The target is a DUF5069 domain-containing protein from Nitrospinaceae.

Target sequence: MQVLDLTKEYPRSPKDSMCGLVHIPRMIDKARAFREHKLGEYIFPCPLDKLVLNFMRVDEIEFADKAYALSETAFAEWLEDTLKIKSAAEKEFINRQILGRKPDNEDRLKYFVDIRNRIDPSRTDIITWVGLLDLEEGH

Starting minibinder: MELTKAQKEELKELYEDFKKIMSPEEIIEDFESESFEDLYSFVQGEEMFLLAKEFIIKLAKND

A model of the two together, with the target as the first chain:
């Protein structure tokens, strides 16, 4: 099993998906790094992680236990079983909420814009948190 | 309380995304389900779900 050192490398994009649900590959990378004290400045669970965990009805401890103990193939099997009661509409709805999440007040917007402009002020097309993460991480 | 123009636009986009994988009748069934109501209310709030439900069902019935 590979555990990424997130003090040196970036986790997978928040747009990557597994079993029809976005963000999961990134959460696996962070959860594994959390278990080996390689999380660096990343946060697990961050606000986007919490949306996914709530949808799954799984807490961060169980998610991390599965991510750390299982191969990606075995994790996908566990995830498929965990999500079997979720409809395609429910998955599409939560994916849209994750992918479309934006700064929701003036302070968060200023913070967002300051970061974006420090990296590339021409990218005014980036308006979502997942878009900013991809910009910061070169995805 | 009523939907803003921006909120109606977002709901139309959501509806078009749902149409890619479901019939209008199936979309109505999902919006009437308790599990979808709970999910939507968690993310957007109960009042927004009630407005969204009325709007989406109207769109689906006109298709």
């Amino acid at each position: 099993m590979q555990v990424l050192d997130l003090t040196k490398e970036y986790p997978r994009s928040p747009k990557d998906s597994m079993c029809g649900l976005v963000h999961i590959p990134r959460m696996i990378d962070k959860a594994r790094a959390f278990r080996e004290h390689k999380l660096g400045e990343y946060i697990f669970p961050c606000p986007l992680d919490k949306l996914v965990l709530n949808f799954m009805r799984v807490d961060e401890i169980e998610f991390a236990d599965k991510a750390y103990a299982l191969s990606e193939t075995a994790f996908a099997e566990w995830l498929e079983d965990t999500l079997k009661i979720k409809s395609a509409a429910e998955k599409e709805f939560i994916n849209r909420q994750i992918l479309g999440r934006k700064p929701d007040n003036e302070d968060r917007l200023k913070y967002f814009v300051d970061i974006r402009n420090r990296i590339d002020p021409s990218r005014t097309d980036i308006i979502t948190w997942v878009g900013l993460l991809d910009l910061e991480e070169g995805h | 309380m009523e939907l803003t123009k921006a909120q109606k636009e977002e709901l139309k986009e959501l509806y078009e995304d749902f149409k890619k994988i479901m019939s209008p009748e199936e979309i109505i069934e999902d919006f009437e389900s308790e599990s979808f109501e709970d999910l939507y209310s968690f993310v957007q709030g109960e009042e927004m779900f009630l407005l969204a439900k009325e709007f989406i069902i109207k769109l689906a019935k006109n298709d």

All structures and outcomes here were predicted computationally, and none was measured experimentally.

## Step 1: M22Q

Met22, in a binder loop, rested against the target's Ala89. With the starting design as the baseline, M22Q left predicted affinity about the same. Gln22 only grazed Ala89, and the binder's Asp30 and Phe36 lost their contacts with it, suggesting that this packing contributed little. The mutation was not kept.

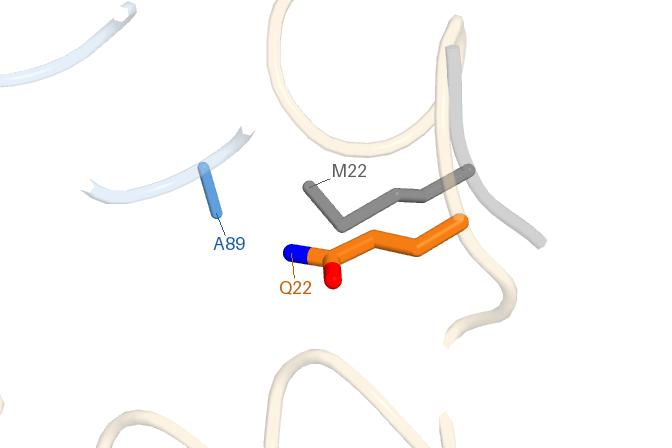
M22Q near target Ala89, with the old side chain in gray, the new one in orange and the target residue in blue. Dashes in these pictures mark polar contacts in a single prediction; the discussion ignores those that don't recur across predictions.

## Step 2: F42E

Phe42, on binder helix 3, lay against the target's Asn54. Carrying F42E, the modelled complex appeared more stable than the starting one. Glu42 had no steady partner in this model, but the binder's Leu39 gained contact with target Ile94. A polar side chain may suit this spot better than an aromatic ring, or the benefit may have come from the nearby repacking. This variant became the current lead.

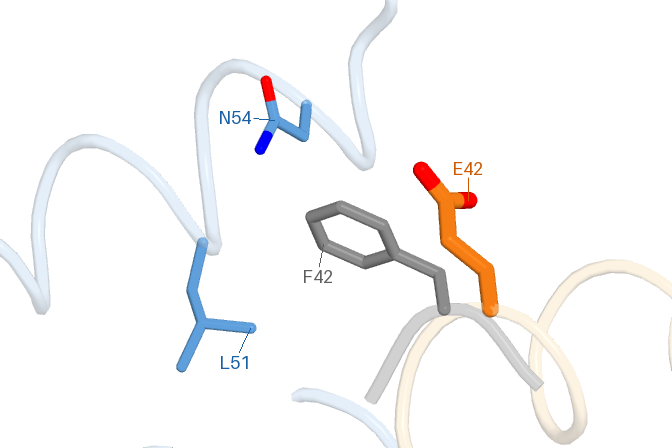
F42E with target Leu51 and Asn54.

## Step 3: M22Q

In the new lead, the binder's Met22 still touched target Ala89. The predicted effect of M22Q on binding was neutral. Glutamine again made only marginal contact with Ala89, apparently at little cost, and Met22 stayed.

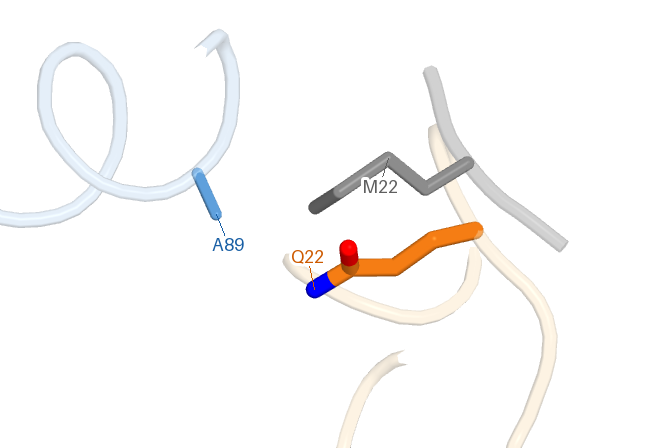
M22Q beside target Ala89.

## Step 4: D30T

Asp30, on binder helix 2, hydrogen-bonded to the target's Ser87 and leaned on its Ala89. Relative to the current lead, D30T raised predicted affinity greatly. Thr30 lost the hydrogen bond and just brushed Ala89, while the binder's Phe36 also lost contact with Ala89, so the contacts do not explain the gain. One possibility is that a neutral side chain is cheaper to shield from water than a carboxylate. D30T was carried forward with F42E.

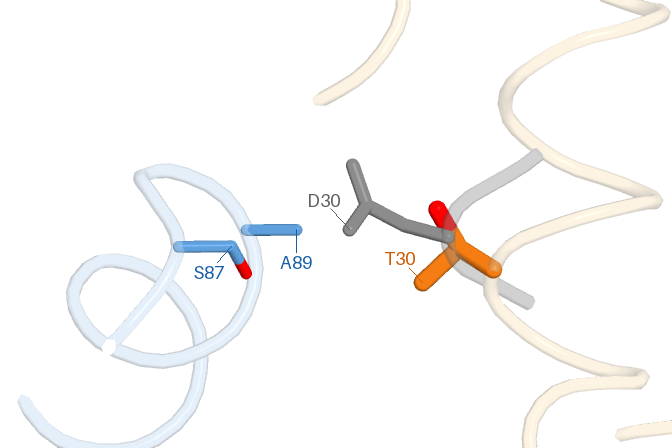
D30T with target Ser87 and Ala89.

## Step 5: M22Q

With both mutations in place, M22Q again replaced the loop methionine next to target Ala89. The modelled complex appeared as stable as the current lead. Gln22 scarcely reached Ala89, and a new salt bridge between binder Glu10 and target Arg96 brought no evident benefit. The lead was unchanged.

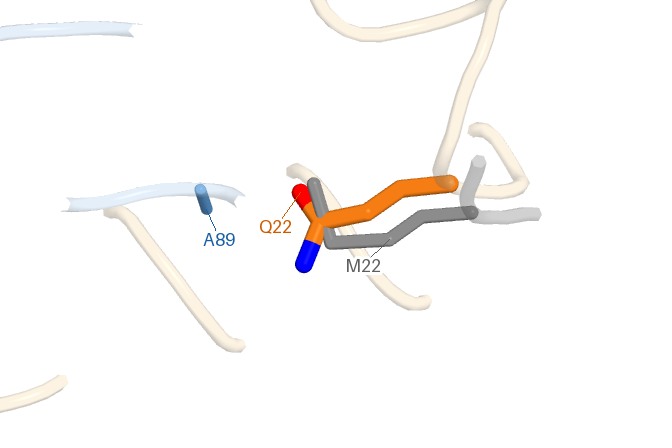
M22Q and the target's Ala89.

## Step 6: E16K

Glu16, on binder helix 1, had no lasting contact with the target. The computed effect of E16K on binding was neutral. Lys16 found no partner either, which probably explains why reversing the charge was tolerated. The binder's Glu13 lost its salt bridge to target Arg96 without apparent cost. The mutation was not adopted.

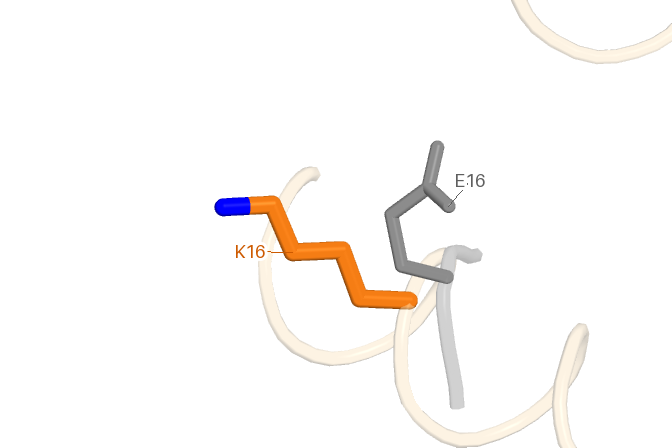
E16K, with no target residue close enough to be drawn.

## Step 7: F36M

Phe36, on binder helix 3, packed against the target's Phe93. Compared with the current lead, F36M lowered predicted affinity. Met36 touched target Ala89 and Glu90 instead of Phe93. Those contacts from a flexible chain were probably a poor substitute for packing between aromatic rings, and Phe36 was retained.

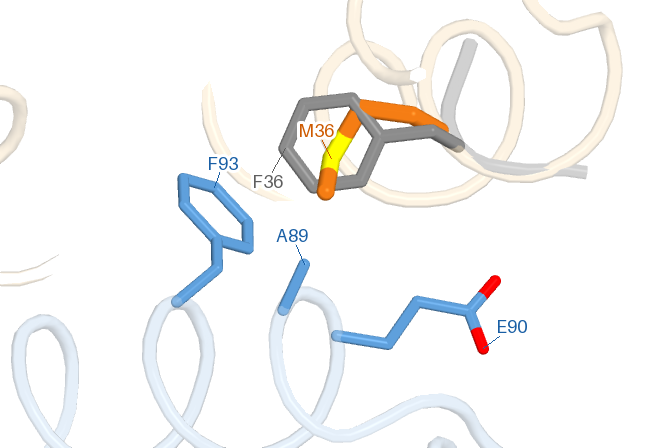
F36M with target Ala89, Glu90 and Phe93.

## Step 8: F18V

Phe18, on binder helix 1, covered the target's Ala89 and Glu92. With F18V, the modelled complex appeared far less stable than the current lead. Val18 reached the same residues, so the list of partners does not account for the drop. The much smaller valine may have left space unfilled at the interface or within the binder. The mutation was discarded.

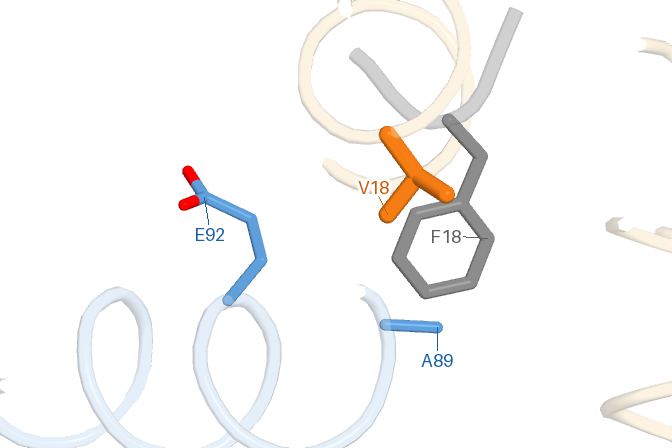
F18V with target Ala89 and Glu92.

## Step 9: Y40T

Tyr40, on binder helix 3, sat against the target's Phe93. The predicted effect of Y40T on binding was severely detrimental. The binder could no longer be placed reliably on the target, so no new contacts could be read. Threonine is short and less suited to helices, and probably could not replace the ring's packing. Tyr40 stayed.

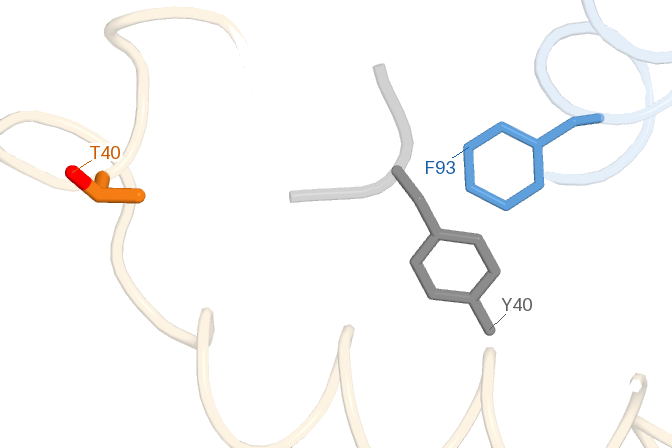
Y40T laid onto the earlier design's pose, with target Phe93.

## Step 10: L14Q

Leu14, on binder helix 1, lay along the target's Arg96. L14Q kept predicted affinity at the level of the current lead. Gln14 still packed against Arg96, suggesting that this contact does not require a hydrophobic residue. Elsewhere, binder Glu10 gained a salt bridge to Arg96, and binder Ser35 lost its hydrogen bond to target Glu90. The mutation was not kept.

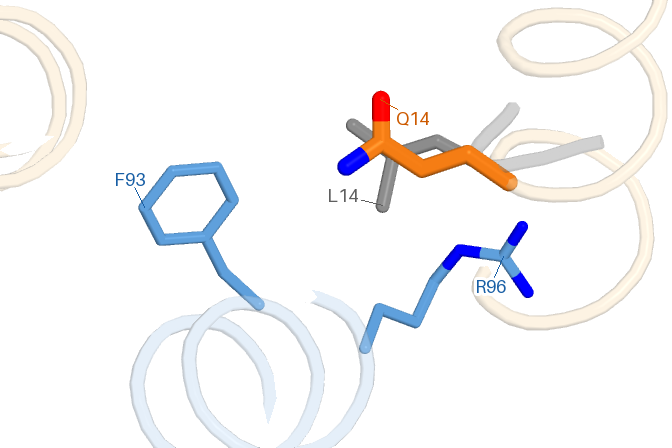
L14Q with target Phe93 and Arg96.

## Step 11: E13W

Glu13, also on binder helix 1, formed a salt bridge with target Arg96. Carrying E13W, the modelled complex appeared about as stable as the current lead. Trp13 lay against Arg96, binder Leu14 gained contact with target Phe93, and binder Ser35 lost its bond to target Glu90. Aromatic rings often pair well with arginine, so the new packing may have offset the lost polar contacts. The lead kept Glu13.

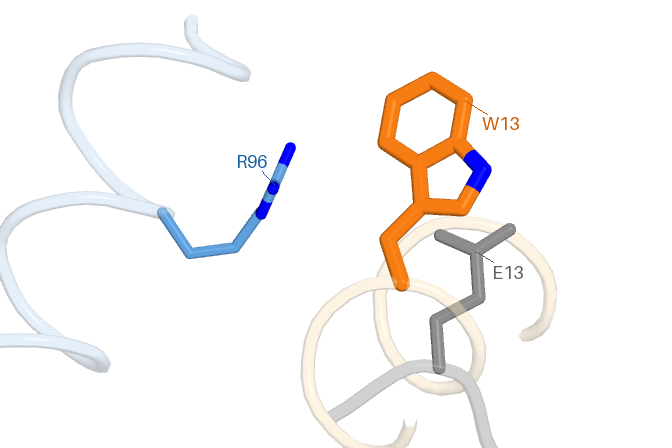
E13W beside target Arg96.

## Step 12: Q44E

Gln44, on binder helix 3, hydrogen-bonded to the target's Gln97. The effect of Q44E on binding was predicted to be neutral. Glu44 made only glancing contact with target Phe93 and Gln97, which suggests that the hydrogen bond was worth little. The mutation was not carried forward.

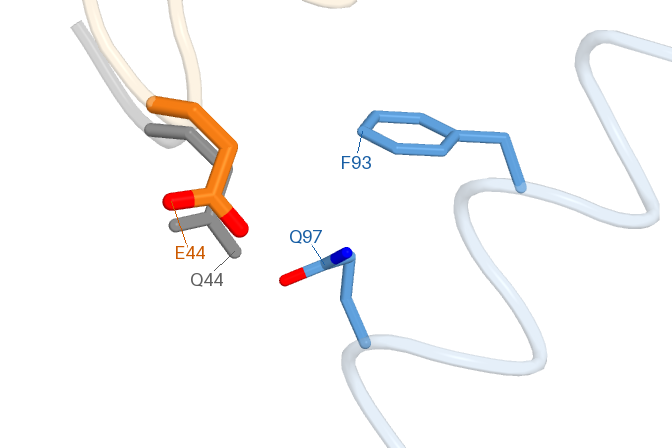
Q44E with target Phe93 and Gln97.

## Step 13: E42P

In the current lead, Glu42 on binder helix 3 had come to form a salt bridge with target Arg57. Against that baseline, E42P lowered predicted affinity sharply, and no dependable binding arrangement emerged. Proline lacks the backbone NH that a helix uses for hydrogen bonding. Since the starting design had docked with an uncharged phenylalanine here, helix distortion is a likelier cause than the lost charge alone. Glu42 was retained.

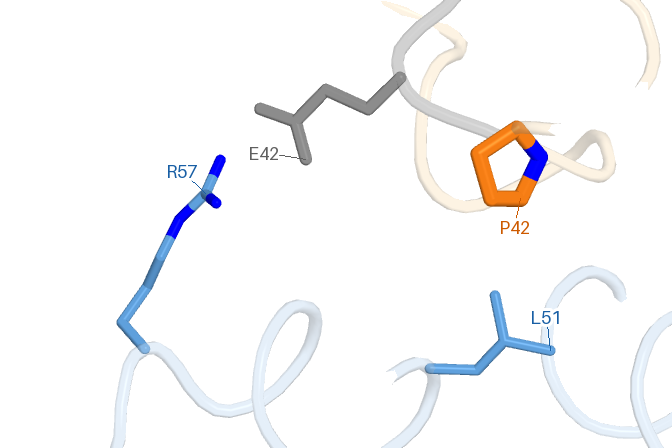
E42P laid onto the earlier design's pose, with target Leu51 and Arg57.

## Step 14: F18K

F18K replaced the helix 1 ring that rested on target Ala89 and Glu92. The modelled complex appeared much less stable than the current lead, and the binder's placement became uncertain. Lysine could in principle pair with Glu92, but together with the valine result, this suggests that the position needs hydrophobic bulk. Phe18 stayed.

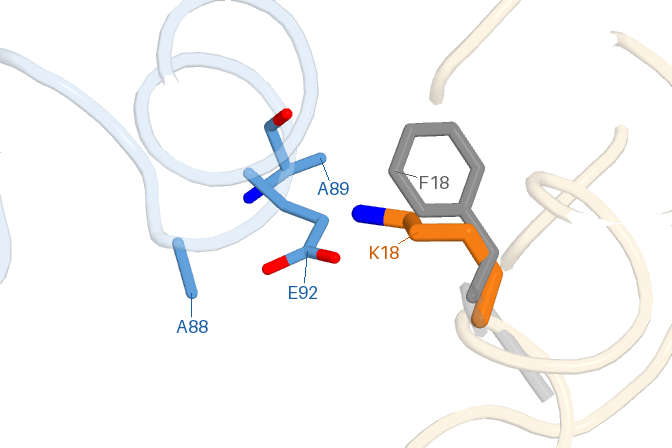
F18K laid onto the earlier design's pose, with target Ala88, Ala89 and Glu92.

## Step 15: L39A

Leu39, on binder helix 3, nestled among the target's Phe55, Glu90, Phe93 and Ile94. The computed effect of L39A on binding was detrimental. Ala39 lost Phe55 and Ile94 and only skimmed Glu90 and Phe93, although binder Phe36 regained contact with target Ala89. A methyl group was probably too small to fill this largely hydrophobic patch, and the mutation was dropped.

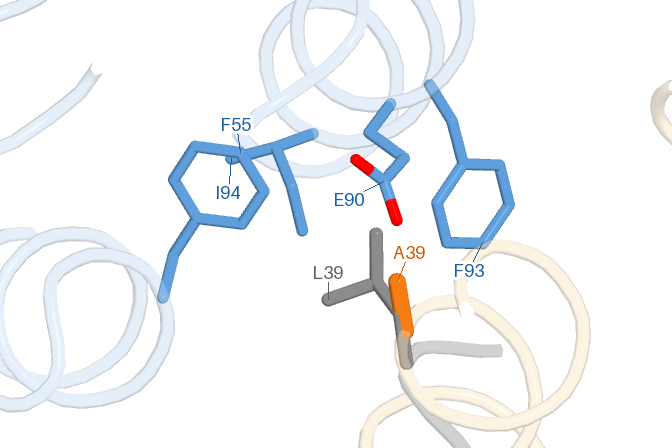
L39A with target Phe55, Glu90, Phe93 and Ile94.

## Step 16: F36W

F36W enlarged the helix 3 ring that met target Phe93. Predicted affinity fell far below that of the current lead. Trp36 kept Phe93 and added target Ala89 and Glu90, while binder Ser35 lost its hydrogen bond to Glu90. That bond had also disappeared in neutral steps, so crowding by the larger ring is the more plausible cause. The lead kept Phe36.

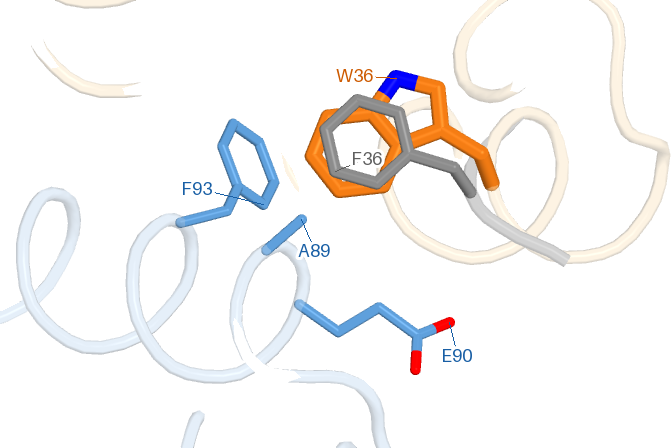
F36W with target Ala89, Glu90 and Phe93.

## Step 17: Y40F

Y40F removed the hydroxyl from the helix 3 tyrosine lying against target Phe93. The modelled complex appeared as stable as the current lead. Phe40 preserved that packing, and the contrast with threonine suggests that the ring mattered while the hydroxyl was dispensable. The lead was unchanged.

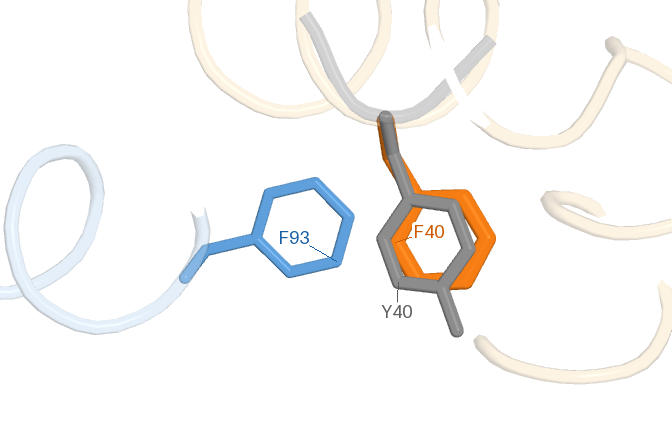
Y40F beside target Phe93.

## The resulting design

The best design carried F42E and D30T. It had a confidently modelled interface and was predicted to bind far better than the starting minibinder.

Final sequence: MELTKAQKEELKELYEDFKKIMSPEEIIETFESESFEDLYSEVQGEEMFLLAKEFIIKLAKND

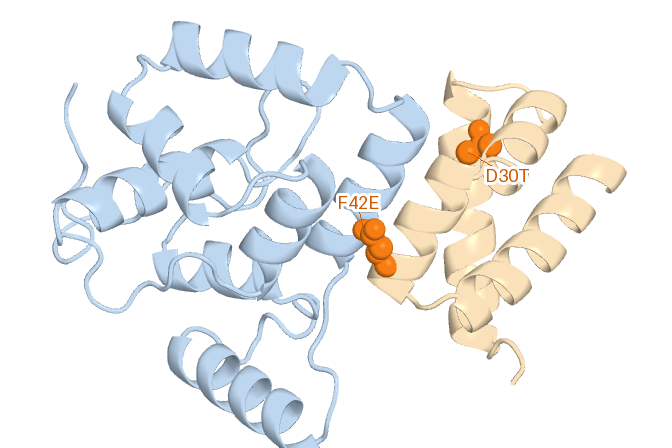
The whole final complex, with the target in pale blue, the binder in pale orange and the side chains changed by D30T and F42E as orange spheres.

The predictions favor a binder that covers the target's Phe93 and its neighbours with well-fitted hydrophobic side chains. On binder helix 3, that means phenylalanine at 36, an aromatic ring at 40, and a leucine-sized residue at 39 that reaches target Phe55 and Ile94. On helix 1, it means a bulky hydrophobe such as phenylalanine at 18, over target Ala89 and Glu92. Around this core, the models prefer threonine to aspartate at 30, and glutamate to phenylalanine at 42, where it can pair with target Arg57.

Binder positions 13, 14, 16, 22 and 44 tolerated the substitutions tried, without predicted gain. The changes the predictions argue against are shrinking the side chains at 18, 39 or 40, placing lysine at 18, swapping Phe36 for a flexible or oversized residue, and putting proline into helix 3 at 42.